# Mutating a minibinder against gamma-glutamyl-gamma-aminobutyrate hydrolase

The target was gamma-glutamyl-gamma-aminobutyrate hydrolase from Hyphomicrobiales.

Target sequence: MTNNSGITTLPSAVAEKRPIVGILANSSEEAGLTTQTIDDKYLTAAMQAVGAVPVILPTLLSDAELAHVLSLVDGVILTGDASNIQPSYYRCGGTVESHGPFDDKRDRAAFALIRATFAKNIPLLGICRGMQEMNVAFGGTIRNDLYENEAFALHRPIDYKLPPKQRYGAAHQLCLEENGLLRDILGDGTHHVNSLHEQAVDTLGEGLMLDATSEDGVIEAFHHPEKEFFLGIQWHAEFEAVNNPVSTRIFAAFAEVMQCTERVKAFL

Starting minibinder: RRLSPAEKREMRRNIRRKARELRRARRDPDASEPEVEGAFNRLFFAMMTYARRSGMDEEDMAFFDRIKALANGDSDDDDDDDDD

Co-folded model of the target and the binder:
Amino acid sequence: MTNNSGITTLPSAVAEKRPIVGILANSSEEAGLTTQTIDDKYLTAAMQAVGAVPVILPTLLSDAELAHVLSLVDGVILTGDASNIQPSYYRCGGTVESHGPFDDKRDRAAFALIRATFAKNIPLLGICRGMQEMNVAFGGTIRNDLYENEAFALHRPIDYKLPPKQRYGAAHQLCLEENGLLRDILGDGTHHVNSLHEQAVDTLGEGLMLDATSEDGVIEAFHHPEKEFFLGIQWHAEFEAVNNPVSTRIFAAFAEVMQCTERVKAFL
Amino acid sequence: RRLSPAEKREMRRNIRRKARELRRARRDPDASEPEVEGAFNRLFFAMMTYARRSGMDEEDMAFFDRIKALANGDSDDDDDDDDD
């Protein structure tokens, strides 16, 4: 043993206060047992692109428990998933149709988190399903006709059996709103994103502001103008986030807001 | 910017419509939990937006009390028929 600096010389990054990000899980079932699941790509994006310590939030937590746990986190990520929001949340008098699969526990937990993060001014990033949940919370609607409507290009992989790098490859560019949050984050220029979704935002919720559309008019991003960071994005920015310039800029902006919020709270 | 009197009236009408929607969903024995929660979410965010923009004077707080009563089915609100 030629060089032993002892425990007092360990990297202080572990001892520094990194932001803590809560990441909402999804509910699933395996062999008759319910489980809580999160794809690793959300955890690795939080760790590597945000520079945060991720904490998994179960869909089983009550509204009060979700609100309570928010005192422990500096930001929240609403993950994507193959399941869809129950249409009854956005269709007045509607019955459940074959818009499935569904995840009722995820729906309830997501809406509780959206309400609580908004009320407590906690930064929120919604990805894919999570973005759609944010829209619905504000009274917006979801469309289920993307691949049946000739006005739209394909917004899902041609073949889901393809390797992930092909499925999550660049699919289309973003048309950024001039005065939106994403324009501030990404700047001018051409930005390409992946596309893996069966549904899309149809009507934007009350009080949300458009940030981006695809060339064929699909709503790709929005924010809430009264919040420092309350951003919904339709594409999967979490996939190999550190290797994607669009992703790194978004996650850096998210991290910055969480660190500033932490210092203000500590000072008060 | 703080809301003008006309903007306040328009937002209050919208909030009343959403409160009646929630009341109807709560009273409907066939309404699903998602239908009720969806109506609740829409009312919640409309009220949050109003609170932030209005500054919440005593009249606004009294209005919110009436809205909560309306949504719970605790009041008769004939004045809300003009919310079409």
């Amino acid at each position: 043993m030629t060089n032993n600096s002892g425990i007092t010389t360990l990297p202080s990054a572990v001892a520094e206060k990194r932001p803590i990000v809560g990441i909402l899980a999804n509910s699933s079932e395996e062999a008759g047992l319910t489980t809580q699941t999160i794809d690793d790509k959300y955890l690795t994006a939080a760790m590597q692109a945000v520079g945060a310590v991720p904490v998994i939030l179960p869909t089983l937590l009550s509204d009060a428990e979700l609100a309570h746990v928010l005192s422990l986190v500096d930001g929240v990520i609403l993950t994507g998933d193959a399941s869809n929001i129950q249409p009854s949340y956005y269709r007045c008098g509607g019955t459940v149709e074959s818009h499935g699969p569904f995840d009722d526990k995820r729906d309830r937990a997501a809406f509780a988190l959206i309400r609580a993060t908004f009320a407590k001014n906690i930064p929120l990033l919604g990805i894919c399903r999570g973005m759609q949940e944010m829209n619905v919370a504000f009274g917006g609607t979801i469309r289920n006709d993307l691949y049946e409507n000739e006005a739209f290009a394909l917004h899902r992989p041609i073949d889901y059996k393809l390797p992930p790098k092909q499925r999550y490859g660049a699919a289309h560019q973003l048309c950024l709103e001039e005065n939106g949050l994403l324009r501030d984050i990404l700047g001018d220029g051409t930005h390409h994103v992946n596309s893996l979704h069966e549904q899309a935002v149809d009507t934007l919720g009350e009080g949300l502001m458009l940030d981006a559309t695809s060339e064929d008019g699909v709503i790709e991003a929005f924010h809430h103008p009264e919040k420092e960071f309350f951003l919904g994005i339709q594409w999967h920015a979490e996939f190999e986030a550190v290797n994607n310039p669009v992703s790194t800029r978004i996650f850096a902006a998210f991290a910055e807001v969480m660190q500033c919020t932490e210092r203000v709270k500590a000072f008060l | 910017r703080r809301l003008s009197p006309a903007e306040k009236r328009e937002m209050r009408r919208n909030i009343r419509r959403k409160a009646r929607e929630l009341r109807r969903a709560r009273r409907d024995p066939d309404a699903s939990e998602p239908e009720v929660e969806g109506a609740f979410n829409r009312l919640f965010f409309a009220m949050m937006t109003y609170a932030r923009r209005s500054g919440m004077d005593e009249e606004d707080m009294a209005f919110f009390d009436r809205i909560k009563a309306l949504a719970n089915g605790d009041s008769d609100d004939d004045d809300d028929d003009d919310d079409d």

All structures and changes in binding described here were computed, not measured.

## Round 1: N14R and F45L

When N14R and F45L were introduced, the predicted complex was far weaker than the starting one. In binder helix 1, Asn14 had hydrogen-bonded to target Glu206; arginine found no lasting partner. In helix 2, Phe45 had rested against target Ile114, Arg115, Phe118, Ala137 and Phe138, a largely nonpolar patch. The binder now sat differently, with leucine only grazing target Asn121, Glu226 and Glu228. Neither mutation could be blamed individually, and the starting sequence remained the working design.

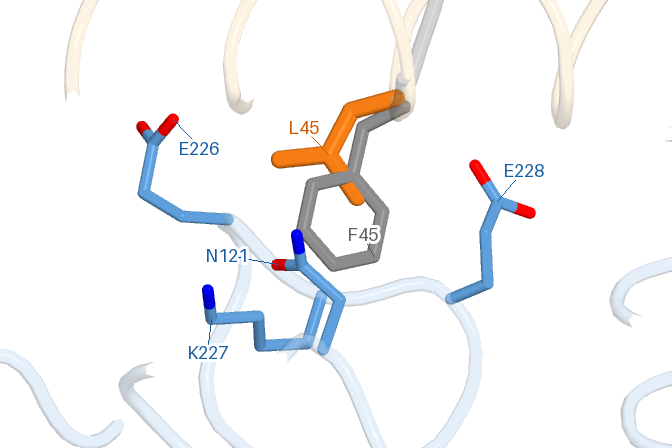
F45L near target Asn121, Glu226, Lys227 and Glu228, with the old binder overlaid on the variant's pose, the old side chain gray, the new one orange and target residues blue. Throughout, dashed lines are the polar contacts of just the one model drawn; a bond that most other predictions lack is treated as absent in the text.

## Round 2: N14R and M48V

There was reason to expect that N14R with M48V made binding much weaker. Binder Met48, in helix 2, had lain against target Phe118 and Ala119, so the pair altered both this nonpolar contact and the hydrogen-bond partner of target Glu206. The variant could not be placed reliably on the target and was discarded.

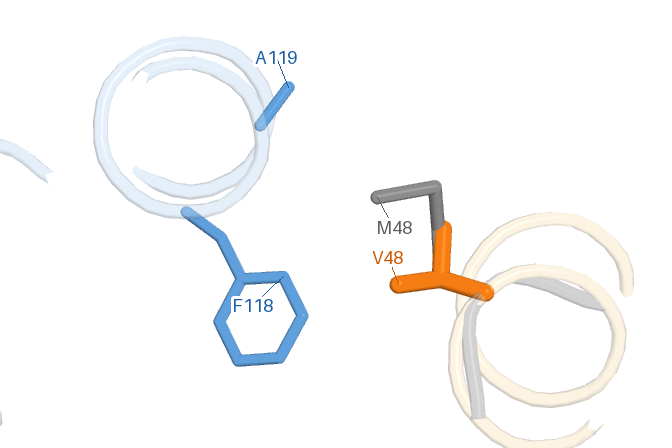
M48V overlaid on the earlier design's pose, beside target Phe118 and Ala119.

## Round 3: K18E and F40M

The K18E and F40M substitutions together greatly reduced predicted affinity and were dropped. Binder Lys18, in helix 1, had formed a salt bridge with target Glu206, while Phe40, in helix 2, leaned on target Arg115. No dependable structure emerged, but repulsion between the new glutamate and Glu206 was a plausible contributor.

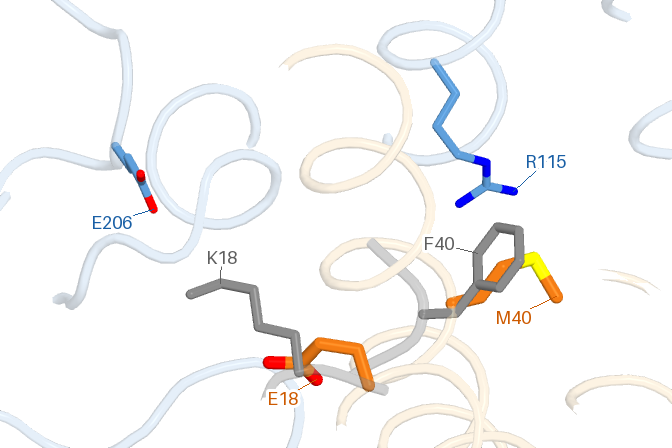
F40M and K18E with target Arg115 and Glu206.

## Round 4: M48V

The binder bearing M48V alone fell far short of the working design in predicted binding, and its position on the target was uncertain. Valine is short and branches near the backbone, so it may have failed to reach target Phe118 and Ala119, or suited the helix poorly. The mutation was rejected, having shown that a loss like that of round 2 did not require N14R.

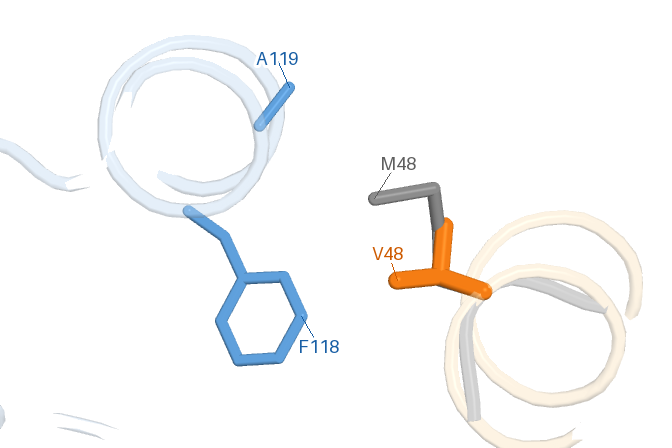
M48V superimposed on the earlier design's pose, with target Phe118 and Ala119.

## Round 5: F44Y and F45V

The thing to know about F44Y with F45V was that the pair sharply weakened the modelled interaction. Binder Phe44 had contacted target Arg115, next to the nonpolar patch covered by binder Phe45. An added hydroxyl may have been awkward there, or valine too small for the patch. No trustworthy complex was available to distinguish these explanations, and neither mutation was kept.

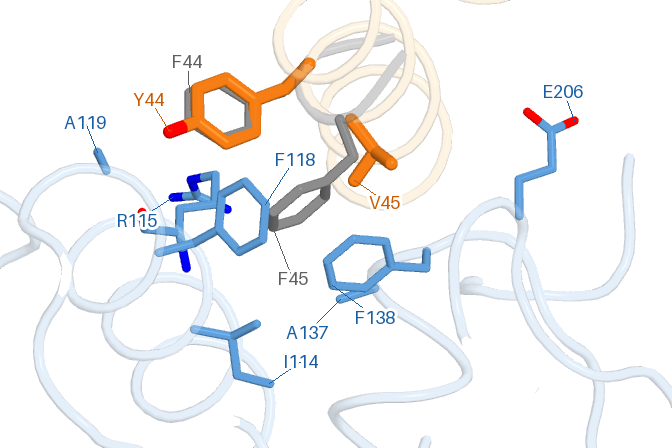
F44Y and F45V overlaid on the earlier design's pose, with target Ile114, Arg115, Phe118, Ala119, Ala137 and Phe138.

## Round 6: R52E

When R52E was introduced, the predicted complex was tighter. Binder Arg52, in helix 2, had hydrogen-bonded to target Asn121 and the backbone of Phe118, but lay near another positive charge, target Lys227. Glutamate gave up those bonds and formed a salt bridge with the lysine, although it also pressed against the like-charged target Glu226. Nearby, binder Thr49 gained a hydrogen bond to target His224, and binder Arg53 met Glu226. Turning repulsion from Lys227 into attraction probably outweighed the costs. R52E entered the working design.

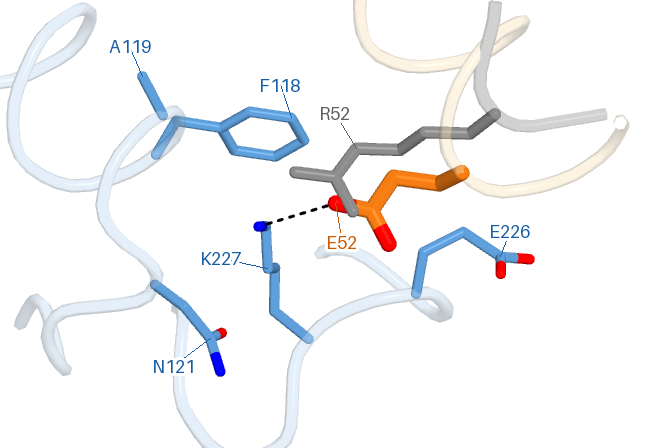
R52E with target Phe118, Ala119, Asn121, Glu226 and Lys227.

## Round 7: P34N and N41W

There were grounds to expect that P34N with N41W made binding far weaker than in the new working design. Early in helix 2, binder Pro34 had nestled against target Ser88 and Tyr89. Binder Asn41 had hydrogen-bonded to target Arg115 and touched Ala137. Tryptophan may have been too bulky for that space, but the variant lacked a credible placement, and losing proline could also have mattered. Both mutations were set aside.

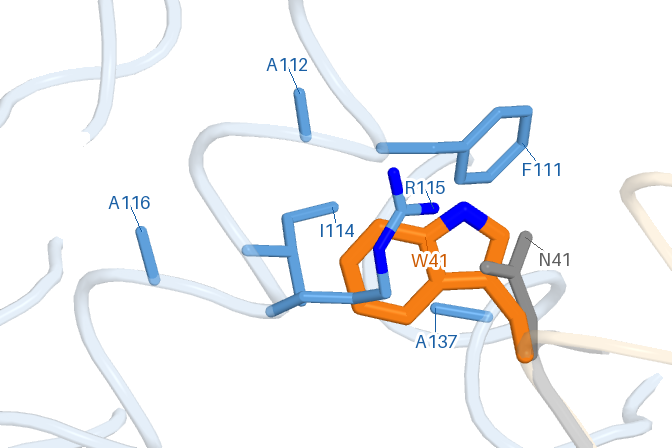
N41W overlaid on the earlier design's pose, near target Phe111, Ile114, Arg115 and Ala137.

## Round 8: E52K

The E52K substitution reduced predicted affinity. The salt bridge to target Lys227 disappeared, the new lysine made no persistent contact, and binder Thr49 lost its bond to target His224. Both lysine and arginine had now fared worse than glutamate, suggesting that this position favored a negative charge. Glu52 stayed.

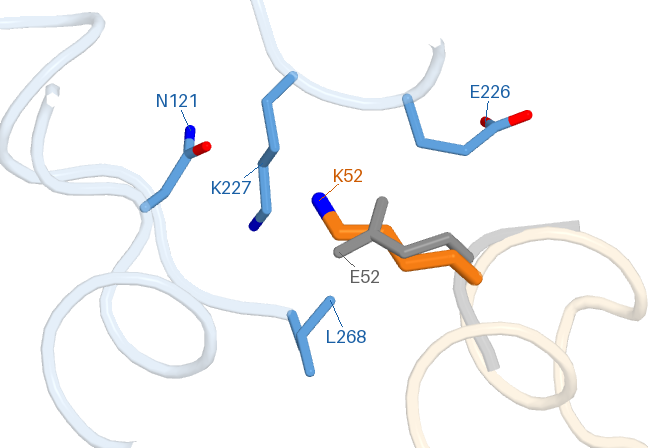
E52K with target Asn121, Glu226, Lys227 and Leu268.

## Round 9: F40E

The binder bearing F40E was predicted to perform much like the working design. The ring's contact with target Arg115 was lost, and glutamate formed no stable pairing with that arginine despite its opposite charge. The ring apparently contributed little, which cast suspicion on K18E in round 3 without proving it responsible. The working design retained Phe40.

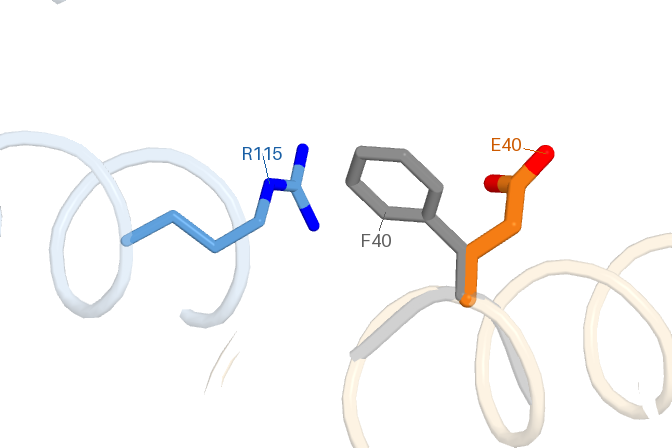
F40E beside target Arg115.

## Round 10: N41Y and E52H

The main point about N41Y with E52H was that they greatly weakened the computed interaction. The binder shifted, and these positions lost their links to target Arg115 and Lys227. Binder Tyr41 instead hydrogen-bonded to target Lys120 and Asn121, while binder His52 bonded to target Glu228 and lay against Val257 and Cys260. The new contacts evidently did not make up for the old arrangement, and the pair was abandoned.

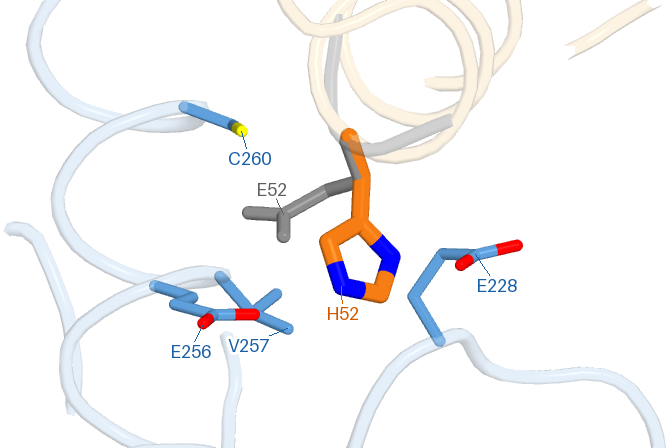
E52H with the old binder overlaid on the variant's pose, near target Glu228, Glu256, Val257 and Cys260.

## Round 11: E37K

When E37K was introduced, the modelled complex was weaker. Binder Glu37, in helix 2, had formed a salt bridge with target Arg115 while touching and hydrogen-bonding to Tyr89. Lysine merely brushed target Tyr89 and Arg108. A positive side chain was probably ill suited to this arginine-bearing surface, and glutamate was retained.

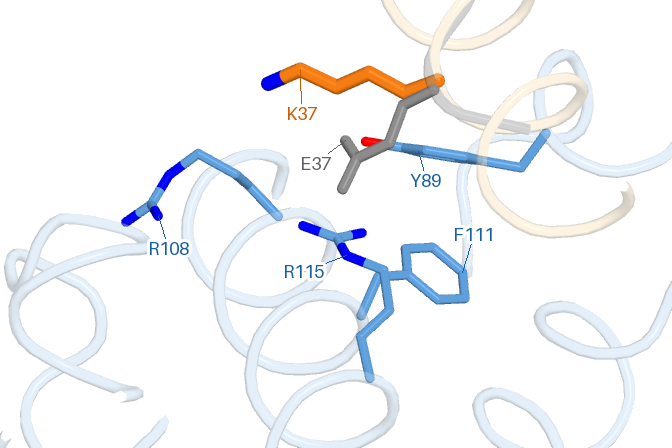
E37K with target Tyr89, Arg108, Phe111 and Arg115.

## Round 12: M48R

There was reason to expect that M48R made binding much weaker. In the working design, methionine fitted against target Phe118, Ala119 and Leu268; with arginine, no convincing complex was found. Arginine had the length that valine lacked but brought charge to a nonpolar surface, so the position seemed to need both reach and hydrophobicity. Met48 remained.

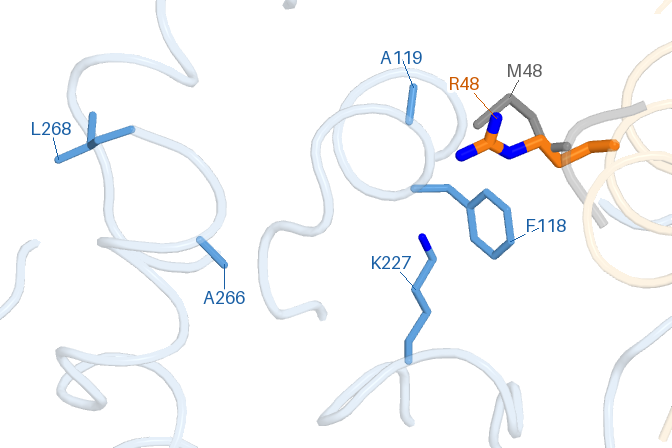
M48R with target Phe118, Ala119, Lys227, Ala266 and Leu268.

## Round 13: N41E and T49S

The N41E and T49S substitutions together severely reduced predicted affinity and were not adopted. They altered the binder's hydrogen-bond partners for target Arg115 and His224, respectively, and left the binding geometry unresolved. Glutamate could in principle pair with arginine, and serine keeps a hydroxyl, so the old contacts did not readily explain the loss.

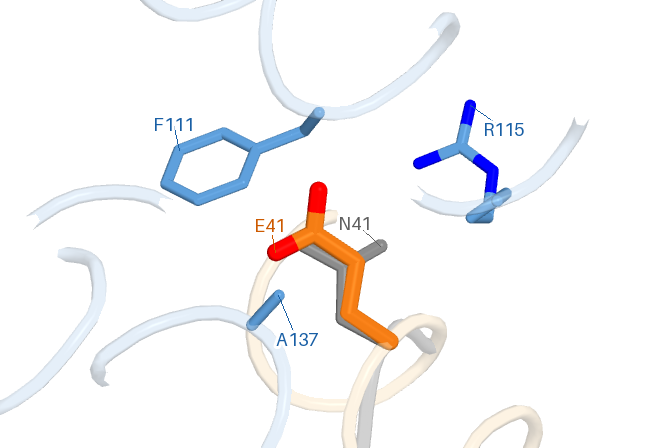
N41E overlaid on the earlier design's pose, with target Phe111, Arg115 and Ala137.

## Round 14: F45L and D81G

The binder bearing F45L and D81G outperformed the working design in predicted binding, and both mutations were kept. Leucine held on to target Phe118, Ala137 and Phe138 while releasing Ile114 and Arg115. Binder Asn41 gained contact with target Phe111, and binder Phe44 with target Ala119. Target Glu226 formed a salt bridge with binder Arg53 and no longer crowded binder Glu52.

The smaller nonpolar side chain may have let helix 2 settle more snugly. Binder position 81, in a loop, had no regular target contact before or after, although a contribution from D81G could not be excluded. F45L had also appeared in round 1, so its outcome depended on the accompanying sequence.

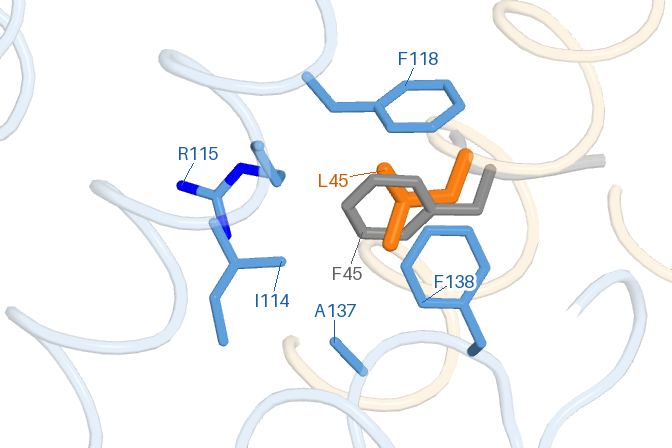
F45L with target Ile114, Arg115, Phe118, Ala137 and Phe138.

## The design with F45L, R52E and D81G

The best design carried F45L, R52E and D81G. It was predicted to bind far better than the starting design, with a confidently modelled interface.

Final sequence: RRLSPAEKREMRRNIRRKARELRRARRDPDASEPEVEGAFNRLFLAMMTYAERSGMDEEDMAFFDRIKALANGDSDDDDDGDDD

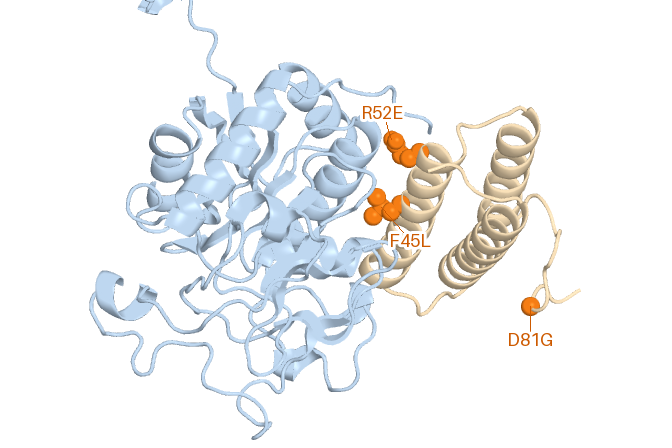
The whole final complex, with the target pale blue, the binder pale orange and the side chains that differ from the start as orange spheres.

The predictions favored an interface carried mainly by binder helix 2. At its center, nonpolar Leu45 and long, flexible Met48 covered the target surface around Phe118. Around them, the preferred charges complemented the target's: binder Glu37 faced target Arg115, and binder Glu52 faced target Lys227. Binder Lys18 and Arg53 also paired with target Glu206 and Glu226, respectively, though neither was tested alone. The small, neutral Asn41 seemed worth preserving, although its replacements always came with a second mutation, whereas position 40 tolerated glutamate.

The predictions argued against positive charge at binder positions 37 and 52, and against valine or arginine at 48. More tentatively, on the evidence of paired mutations, they disfavored arginine at 14, glutamate at 18, bulky or acidic residues at 41, and valine at 45.